# Nanobody substitutions against a DUF952 protein

The target is a DUF952 domain-containing protein from Anaerolineae, and the sequence may be one domain of it.

Target sequence: MNIYHIVTAGTWREALEYGTYNADTLKNEGFIHCCTLTQIAGVKEMWFKGISDLLQLEIDPQLLSSDLKYEDSHQTGELFPHIYGPLNLDAVIKVTVCE

Starting nanobody sequence: QVQLQESGGGLVQAGGSLRLSCAASGRTSSTKTVGWFRQAPGKEREFVAAVLINIGYTYNADSVKGRFTISRDNAKNTVSLQMNSLKPEDTAVYYCAAVERRRIKMEAFPYWGQGTQVTVSS

The two are predicted to dock like this:
Amino acid sequence: MNIYHIVTAGTWREALEYGTYNADTLKNEGFIHCCTLTQIAGVKEMWFKGISDLLQLEIDPQLLSSDLKYEDSHQTGELFPHIYGPLNLDAVIKVTVCE
Amino acid sequence: QVQLQESGGGLVQAGGSLRLSCAASGRTSSTKTVGWFRQAPGKEREFVAAVLINIGYTYNADSVKGRFTISRDNAKNTVSLQMNSLKPEDTAVYYCAAVERRRIKMEAFPYWGQGTQVTVSS
């Protein structure tokens, strides 16, 4: 099933200029944080409250060039999809403006 | 190989509108980004707007945000630029460009149209 990533419009613009998306967490944690469709609302509330200009990237896992793992890295009792490497932009199949 | 042809340029008074079209032909199935660029006399060519063809995401330069709208019609292999609230500083030759990657950096675009003149009189 498709997975999702929340990013600012500015960061997405930089990824389009660079040619791949390399979240800061790749350097700090080794992977890009994603979520499932049902996890999106909670992720927005917990991590993105009060931040404007957000985009929701819908990602097809079959198009990813990097490894995908479902993990509970924050001890929440819930597994989240993690992309271990750069996000190839062709894997993004939809971009939606967040409220 | 992709061939691009712009149309819709012309003379318009300040505050007016124009709609540019970019028709793509040839091997268009691998095109991932179409952009509009412009070049005013004595200035370097600059980015105006782009669309990611298969997903429809659009991006506008700050100088035209809120005034210009890029759109696509994949069935007709065309991309349009609706230009509203035109100003004399929008006077330029407008170029359509295409690339086989999701990129908006001008240097990444190998395919370019011949350009269409837009002149905005005060």

On the target, the site includes a helical stretch from Ala9 to Tyr18 with Gly19 just beyond, Leu89 and Asp90 in another helix, Val92 in a loop, and the strand from Ile93 to Val97. Asp53 and Leu55 lie alongside. The starting binder lays CDR2 against the strand, Trp12 and Arg13, while CDR3 spans from Leu16 to Asp90 and CDR1 also reaches Asp90.

Every structure and binding effect here is computed, and none is measured. Numbering is sequential along each chain, with no antibody scheme. All substitutions are in the binder, and each mutant is compared with the parent sequence, the best design up to that point.

## The CDR loops around target Asp90

N54E changes binder Asn54, a CDR2 residue with no steady target contact. Carrying N54E, the modelled complex appears more stable than the parent's, and this becomes the parent sequence. The contacts do not explain the gain, since Glu54 only brings a like charge near target Asp90.

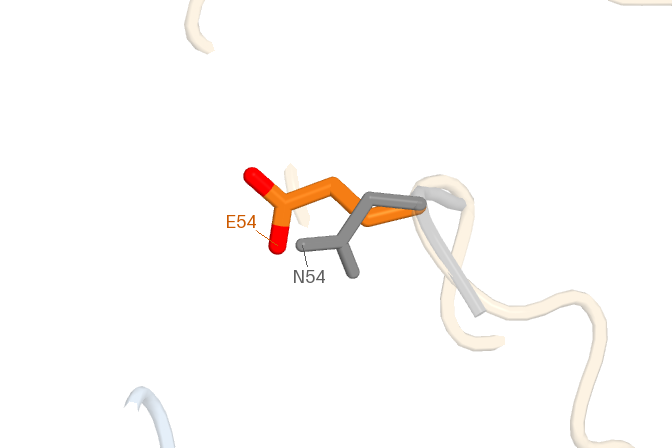
N54E, with no target residue close enough to draw; close-ups show old side chains in gray, new ones in orange and target residues in blue. These views use one predicted model apiece and draw its polar contacts as dashes; the discussion ignores those that don't recur across predictions.

R102N shortens CDR3 Arg102, which forms a salt bridge with target Asp90, rests on Leu89 and hydrogen-bonds to the backbones of Leu89 and Val92. In silico, affinity declines relative to the parent. Asn102 keeps the Leu89 hydrogen bond and reaches Asp90 through a backbone bond, but the salt bridge and Val92 bond are gone. In this background, extra packing of binder Ile55 on target Lys94 and Val95 apparently cannot compensate.

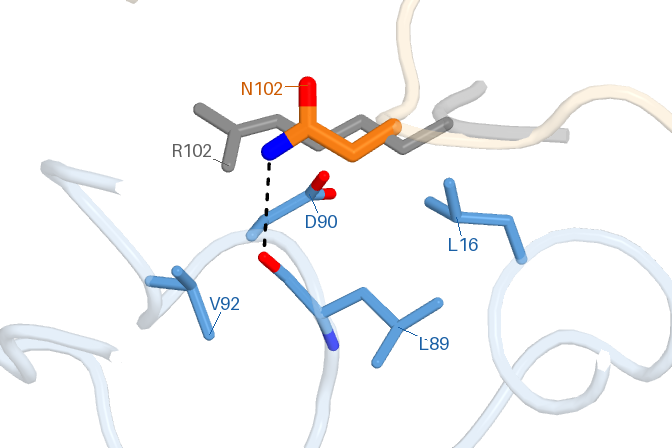
R102N beside target Leu16, Leu89, Asp90 and Val92.

K32H/L52T/K105M alters all three loops. Binder Lys32 pairs with target Asp90, binder Leu52 lies against target Leu16, and binder Lys105 leans on target Glu17. The predicted grip is far looser than before, and no reliable pose emerges. Weaker charge pairing and a smaller, more polar neighbor for Leu16 could both contribute.

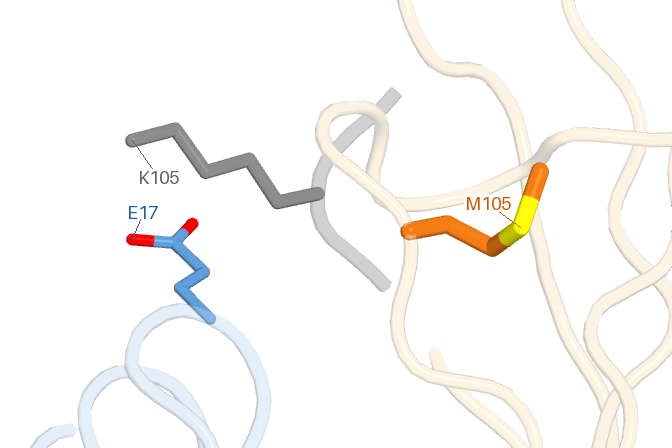
K105M near target Glu17, with the mutant laid onto the parent's pose.

## CDR3 at target Leu16 to Gly19, and neighboring loops

R103Y replaces CDR3 Arg103, which hydrogen-bonds to the backbone of target Glu17 and lies across Tyr18 and Gly19. With R103Y installed, the nanobody is expected to be an inferior binder. Tyr103 covers Glu17, Tyr18 and Gly19 but loses the hydrogen bond, suggesting that ring packing is a poor exchange for it here.

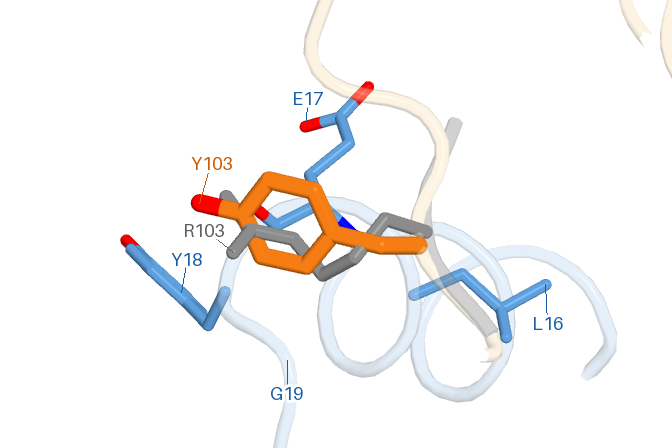
R103Y against target Leu16, Glu17, Tyr18 and Gly19.

V34M/I55A changes CDR1 Val34, which has no lasting target contact, and CDR2 Ile55, which sits on target Ile93. Carrying this pair, the computed complex appears much less stable than the parent's, and its geometry is uncertain. Trimming the hydrophobic contact with Ile93 may be costly in this parent, though the substitutions are not separated.

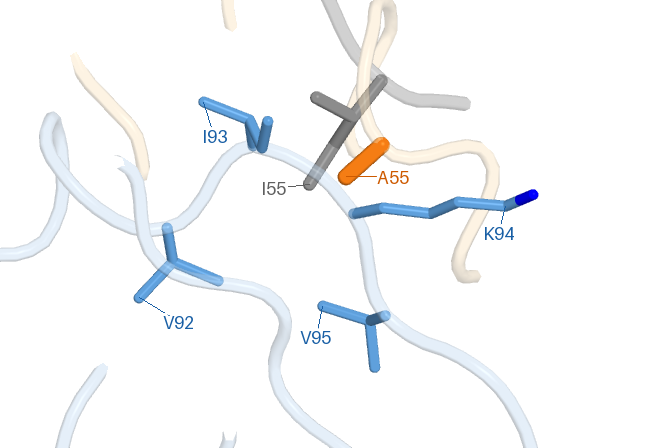
I55A beside target Val92, Ile93, Lys94 and Val95.

K32V/R101N replaces binder Lys32, a salt-bridge partner of target Asp90, and binder Arg101, which only grazes target Gly19. Predicted affinity falls sharply, and the binder cannot be placed with confidence. Removing two positive charges near an acidic residue is a plausible cause.

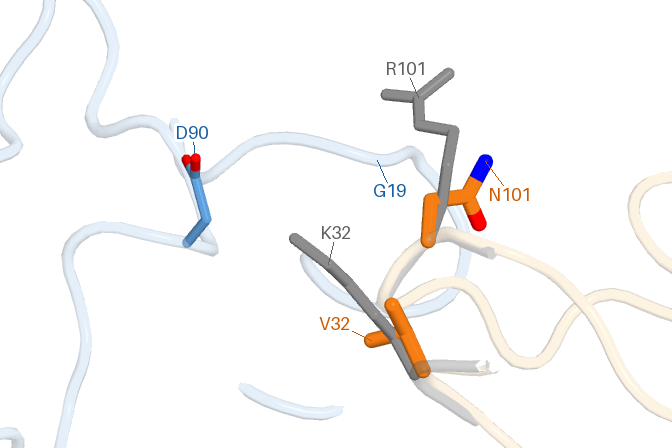
K32V/R101N with target Gly19 and Asp90.

R103G/A108D removes the binder Arg103 side chain from target Glu17, Tyr18 and Gly19, and changes CDR3 Ala108, which makes no steady contact. The modelled grip is much looser than before. Gly103 merely brushes target Leu16 and Asp108 finds no partner, so the likely problem is that nothing replaces the arginine's contacts.

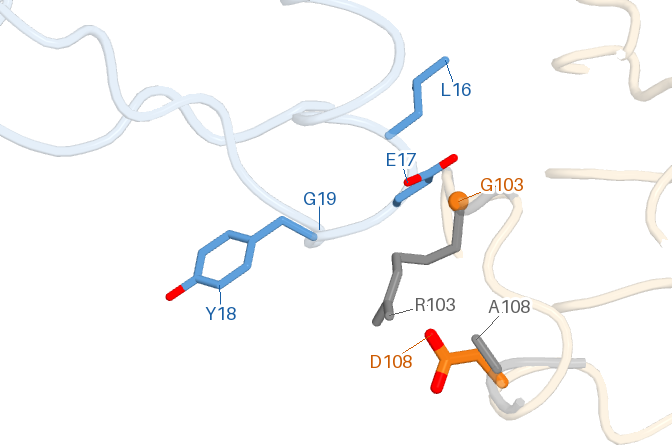
R103G/A108D near target Leu16, Glu17, Tyr18 and Gly19.

L52I swaps CDR2 Leu52, which rests on target Leu16, for its isomer. With L52I installed, the nanobody is predicted to be a far inferior binder. Ile52 still meets Leu16, so the contacts do not account for the drop. Branching next to the backbone may fit poorly here, a feature shared by the threonine tried earlier.

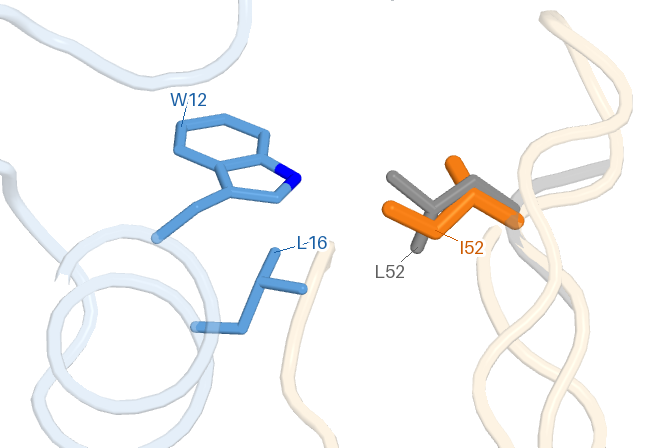
L52I beside target Trp12 and Leu16.

K32N/R102M/I104W changes binder Lys32 and Arg102, both paired with target Asp90, with Arg102 also bonded to the Leu89 and Val92 backbones. Binder Ile104 packs against target Leu16 and Glu17 and shares a backbone hydrogen bond with Leu16. Carrying these substitutions, the modelled complex appears far less stable and has no dependable pose. Neither replacement can form a salt bridge with Asp90, and tryptophan may crowd the helix.

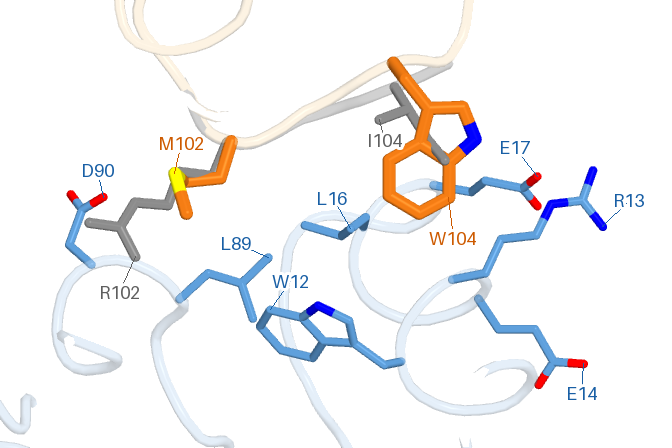
R102M/I104W laid onto the parent's pose, near target Trp12, Leu16, Glu17, Leu89 and Asp90.

## CDR2 on the target strand, together with CDR3

I55E/Y59E puts acids in place of binder Ile55, which contacts target Ile93, and binder Tyr59, which stacks against and hydrogen-bonds to target Arg13. In silico, affinity drops steeply, leaving no trustworthy pose. Although target Lys94 and Arg13 offer opposite charges, these glutamates probably cannot repay the lost packing and the cost of shedding water.

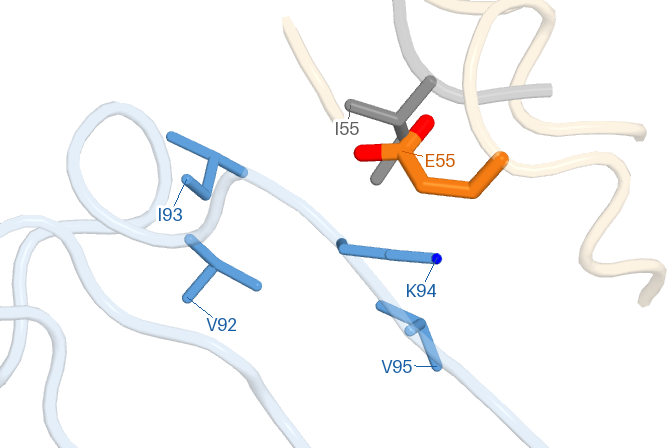
I55E beside target Val92, Ile93, Lys94 and Val95.

I55V/R103S/I104W changes binder Ile55 on target Ile93, along with binder Arg103 and Ile104, which together cover target Leu16 through Gly19. The predicted grip is far looser, and the binding mode is unresolved. Both mutants containing Trp104 fare badly, consistent with limited room there, but neither isolates it.

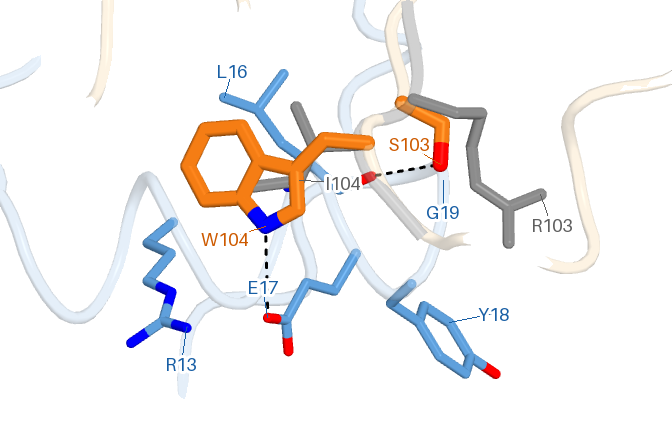
R103S/I104W near target Arg13, Leu16, Glu17, Tyr18 and Gly19.

T33I/R102L/K105R changes CDR1 Thr33, which has no steady contact, binder Arg102 at target Leu89, Asp90 and Val92, and binder Lys105 on target Glu17. With these installed, the nanobody is expected to be a much poorer binder, and it finds no convincing pose. Leu102 is a reasonable suspect because its side chain cannot hydrogen-bond to the target backbone.

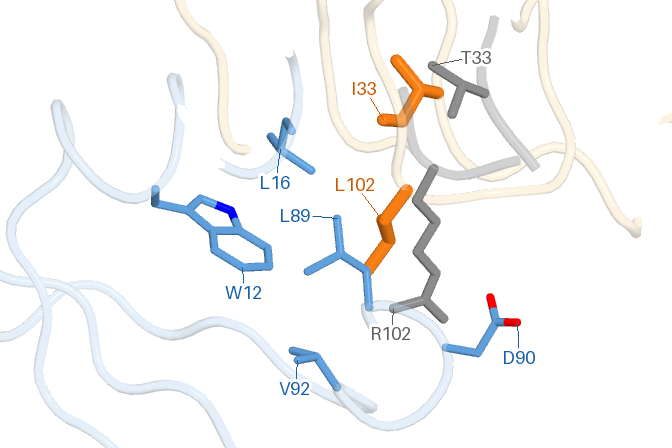
T33I/R102L with target Trp12, Leu16, Leu89, Asp90 and Val92.

I55A/R102N/R103G shrinks binder Ile55 on target Ile93, binder Arg102 at target Leu89, Asp90 and Val92, and binder Arg103 along target Glu17 to Gly19. Carrying all three, the computed complex appears more stable, and this mutant becomes the parent sequence.

Ala55 now lies against target Lys94 and forms a backbone-to-backbone hydrogen bond with Val95. Asn102 bonds to the backbones of both Leu89 and Val92, packs against Leu89 and has a backbone bond to Asp90. Gly103 just skims Leu16. Binder Tyr59 loses its hydrogen bond to target Arg13, and binder Lys105 its packing on Glu17. Each substitution appeared earlier in a losing mutant, so the gain seems cooperative: smaller side chains may together let the loops settle against the target backbone.

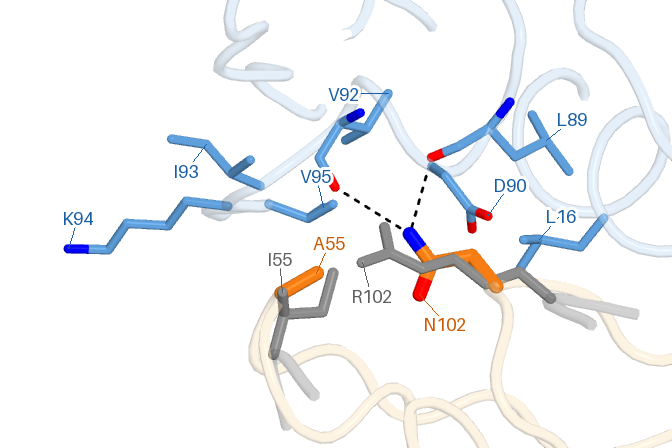
I55A/R102N with target Leu16, Leu89, Asp90 and Val92 through Val95.

Y57W/R101N/G103R enlarges binder Tyr57, nestled among target Trp12, Leu16, Leu55 and Val95. It also changes binder Arg101 and Gly103, which lightly touch target Asp90 and Leu16, respectively. Predicted affinity declines greatly, with no credible pose. Tryptophan may overfill the tyrosine's niche, though the lost charge at 101 or the restored bulk at 103 could also matter.

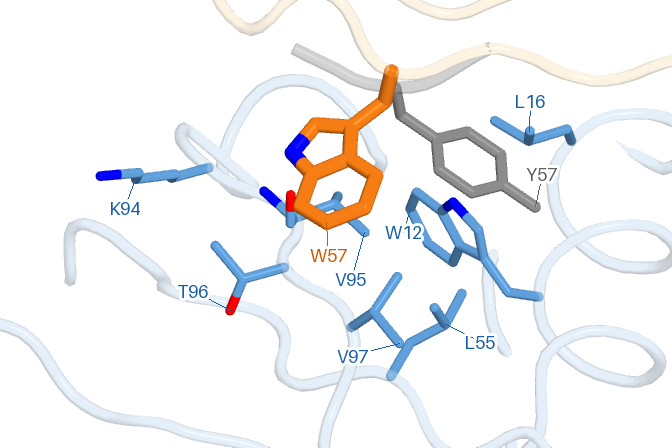
Y57W laid onto the parent's pose, among target Trp12, Leu16, Leu55 and Lys94 through Val97.

## CDR1 and the edges of the interface

T31I/V34M changes binder Thr31 and Val34, neither in steady contact with the target. The modelled grip is about the same as before, and the parent sequence is kept. The new side chains make no steady contact either, which probably explains the indifference.

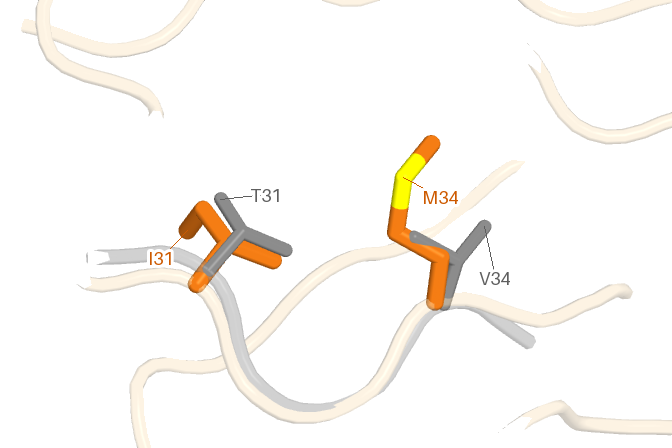
T31I/V34M, with no target residue close enough to draw.

A55L/N102L/K105R replaces binder Ala55 at target Lys94 and Val95, binder Asn102 at target Leu89, Asp90 and Val92, and binder Lys105, which now only brushes target Leu16 to Tyr18. With these installed, the nanobody is predicted to be a markedly inferior binder without a well-defined pose. Leucine at 55 may push CDR2 off the strand, while leucine at 102 again offers no side-chain hydrogen bonds.

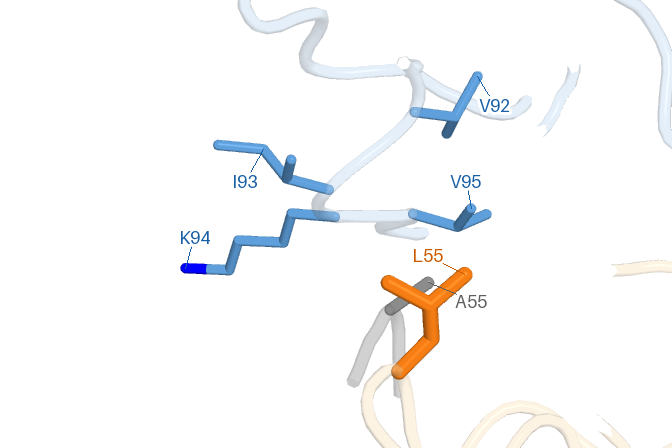
A55L beside target Val92, Ile93, Lys94 and Val95.

G56D/K105R changes CDR2 Gly56, which grazes target Val95, and binder Lys105 at the edge of target Leu16 to Tyr18. Carrying this pair, the modelled complex appears more stable, and it becomes the parent sequence. Asp56 packs against target Lys94 and forms a salt bridge with it, while Arg105 makes only glancing contact with Leu16 and Glu17. The new charge pair is the likelier source of the gain, although it is not tested alone.

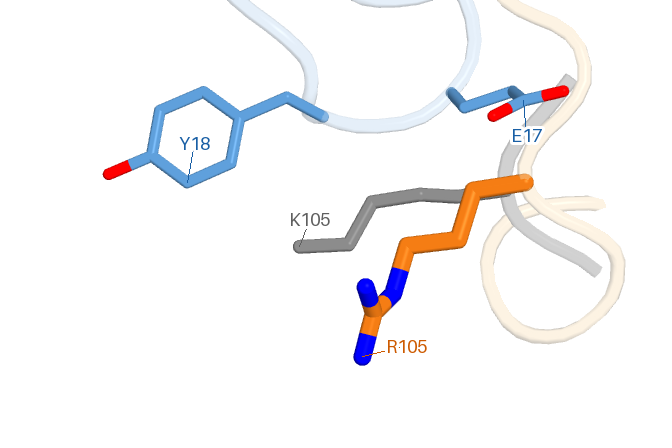
K105R near target Glu17 and Tyr18.

T33I/A108D changes binder Thr33 and Ala108, both without steady target contacts. In silico, affinity improves over the parent, and both substitutions are kept. The pose shifts, with Ile33 packing against target Leu16 and Asp108 just reaching it. Binder Lys32 trades its Asp90 salt bridge for a hydrogen bond to the target Ile93 backbone. Binder Glu54 takes over packing on target Lys94 from Ala55 and Asp56, and bonds to the Val95 backbone. Added hydrophobic contact and the reseated loops may explain the gain, but neither substitution can take sole credit.

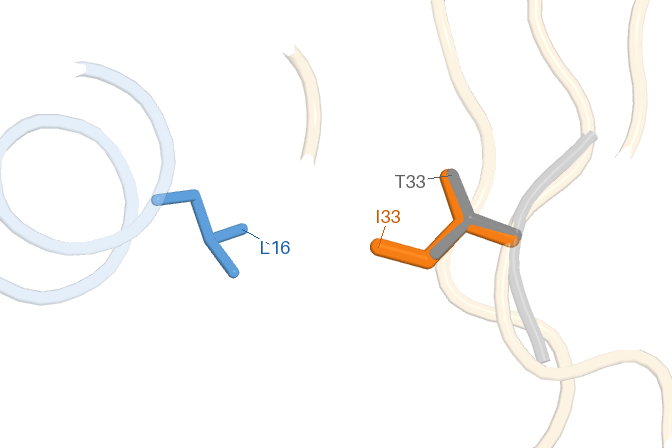
T33I beside target Leu16, with the previous binder laid onto the new pose.

## What the target wants from a binder

The best design carries T33I/N54E/I55A/G56D/R102N/R103G/K105R/A108D. It is predicted to bind far better than the starting nanobody, with a confidently modelled interface.

Final sequence: QVQLQESGGGLVQAGGSLRLSCAASGRTSSTKIVGWFRQAPGKEREFVAAVLIEADYTYNADSVKGRFTISRDNAKNTVSLQMNSLKPEDTAVYYCAAVERNGIRMEDFPYWGQGTQVTVSS

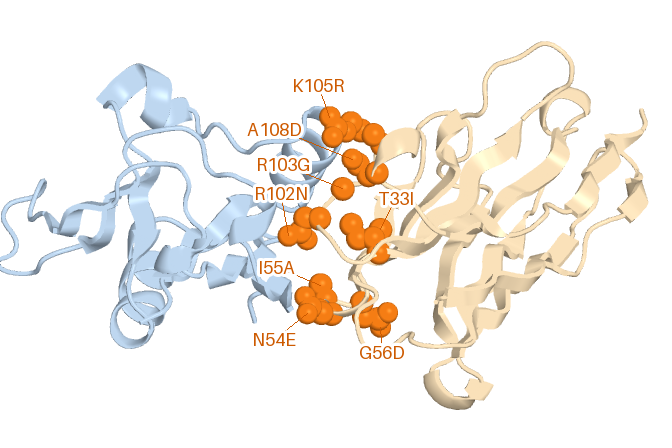
The final complex, with the target in pale blue, the binder in pale orange and side chains that differ from the start as orange spheres.

The predictions favor hydrogen bonds to the target's exposed backbone. Along the strand, binder Lys32 bonds to target Ile93, while Glu54 and the small Ala55 bond to target Val95. Binder Asn102 bonds to target Leu89 and Val92 and packs against Trp12, an arrangement favored when it arrives with Ala55 and Gly103.

On the helix, the models favor aliphatic side chains, binder Ile33 and Ile104, against target Leu16. Binder Arg105 lies on target Glu17 and bonds to the Tyr18 backbone. Binder Tyr57 and Tyr59 supply both a ring and a hydroxyl: Tyr57 meets target Ala9, Asp53 and Leu55, and Tyr59 meets Ala9 and Arg13. Framework Asn60 adds a backbone hydrogen bond to Arg13.

Target Asp90 appears to suit a positive partner, finally binder Arg101. An acidic CDR2 near target Lys94 is also favored, though Asp56 is not among the final design's main contacts.

The predictions argue against isoleucine at binder position 52 and tyrosine at 103. With less certainty, because these were tried only in combinations, they also disfavor tryptophan at 57 or 104, hydrophobic side chains at 102, leucine at 55, glutamate at 55 and 59, and replacing Lys32 or Arg101. Above all, they favor judging substitutions in context, since several in the final design first appear in losing mutants.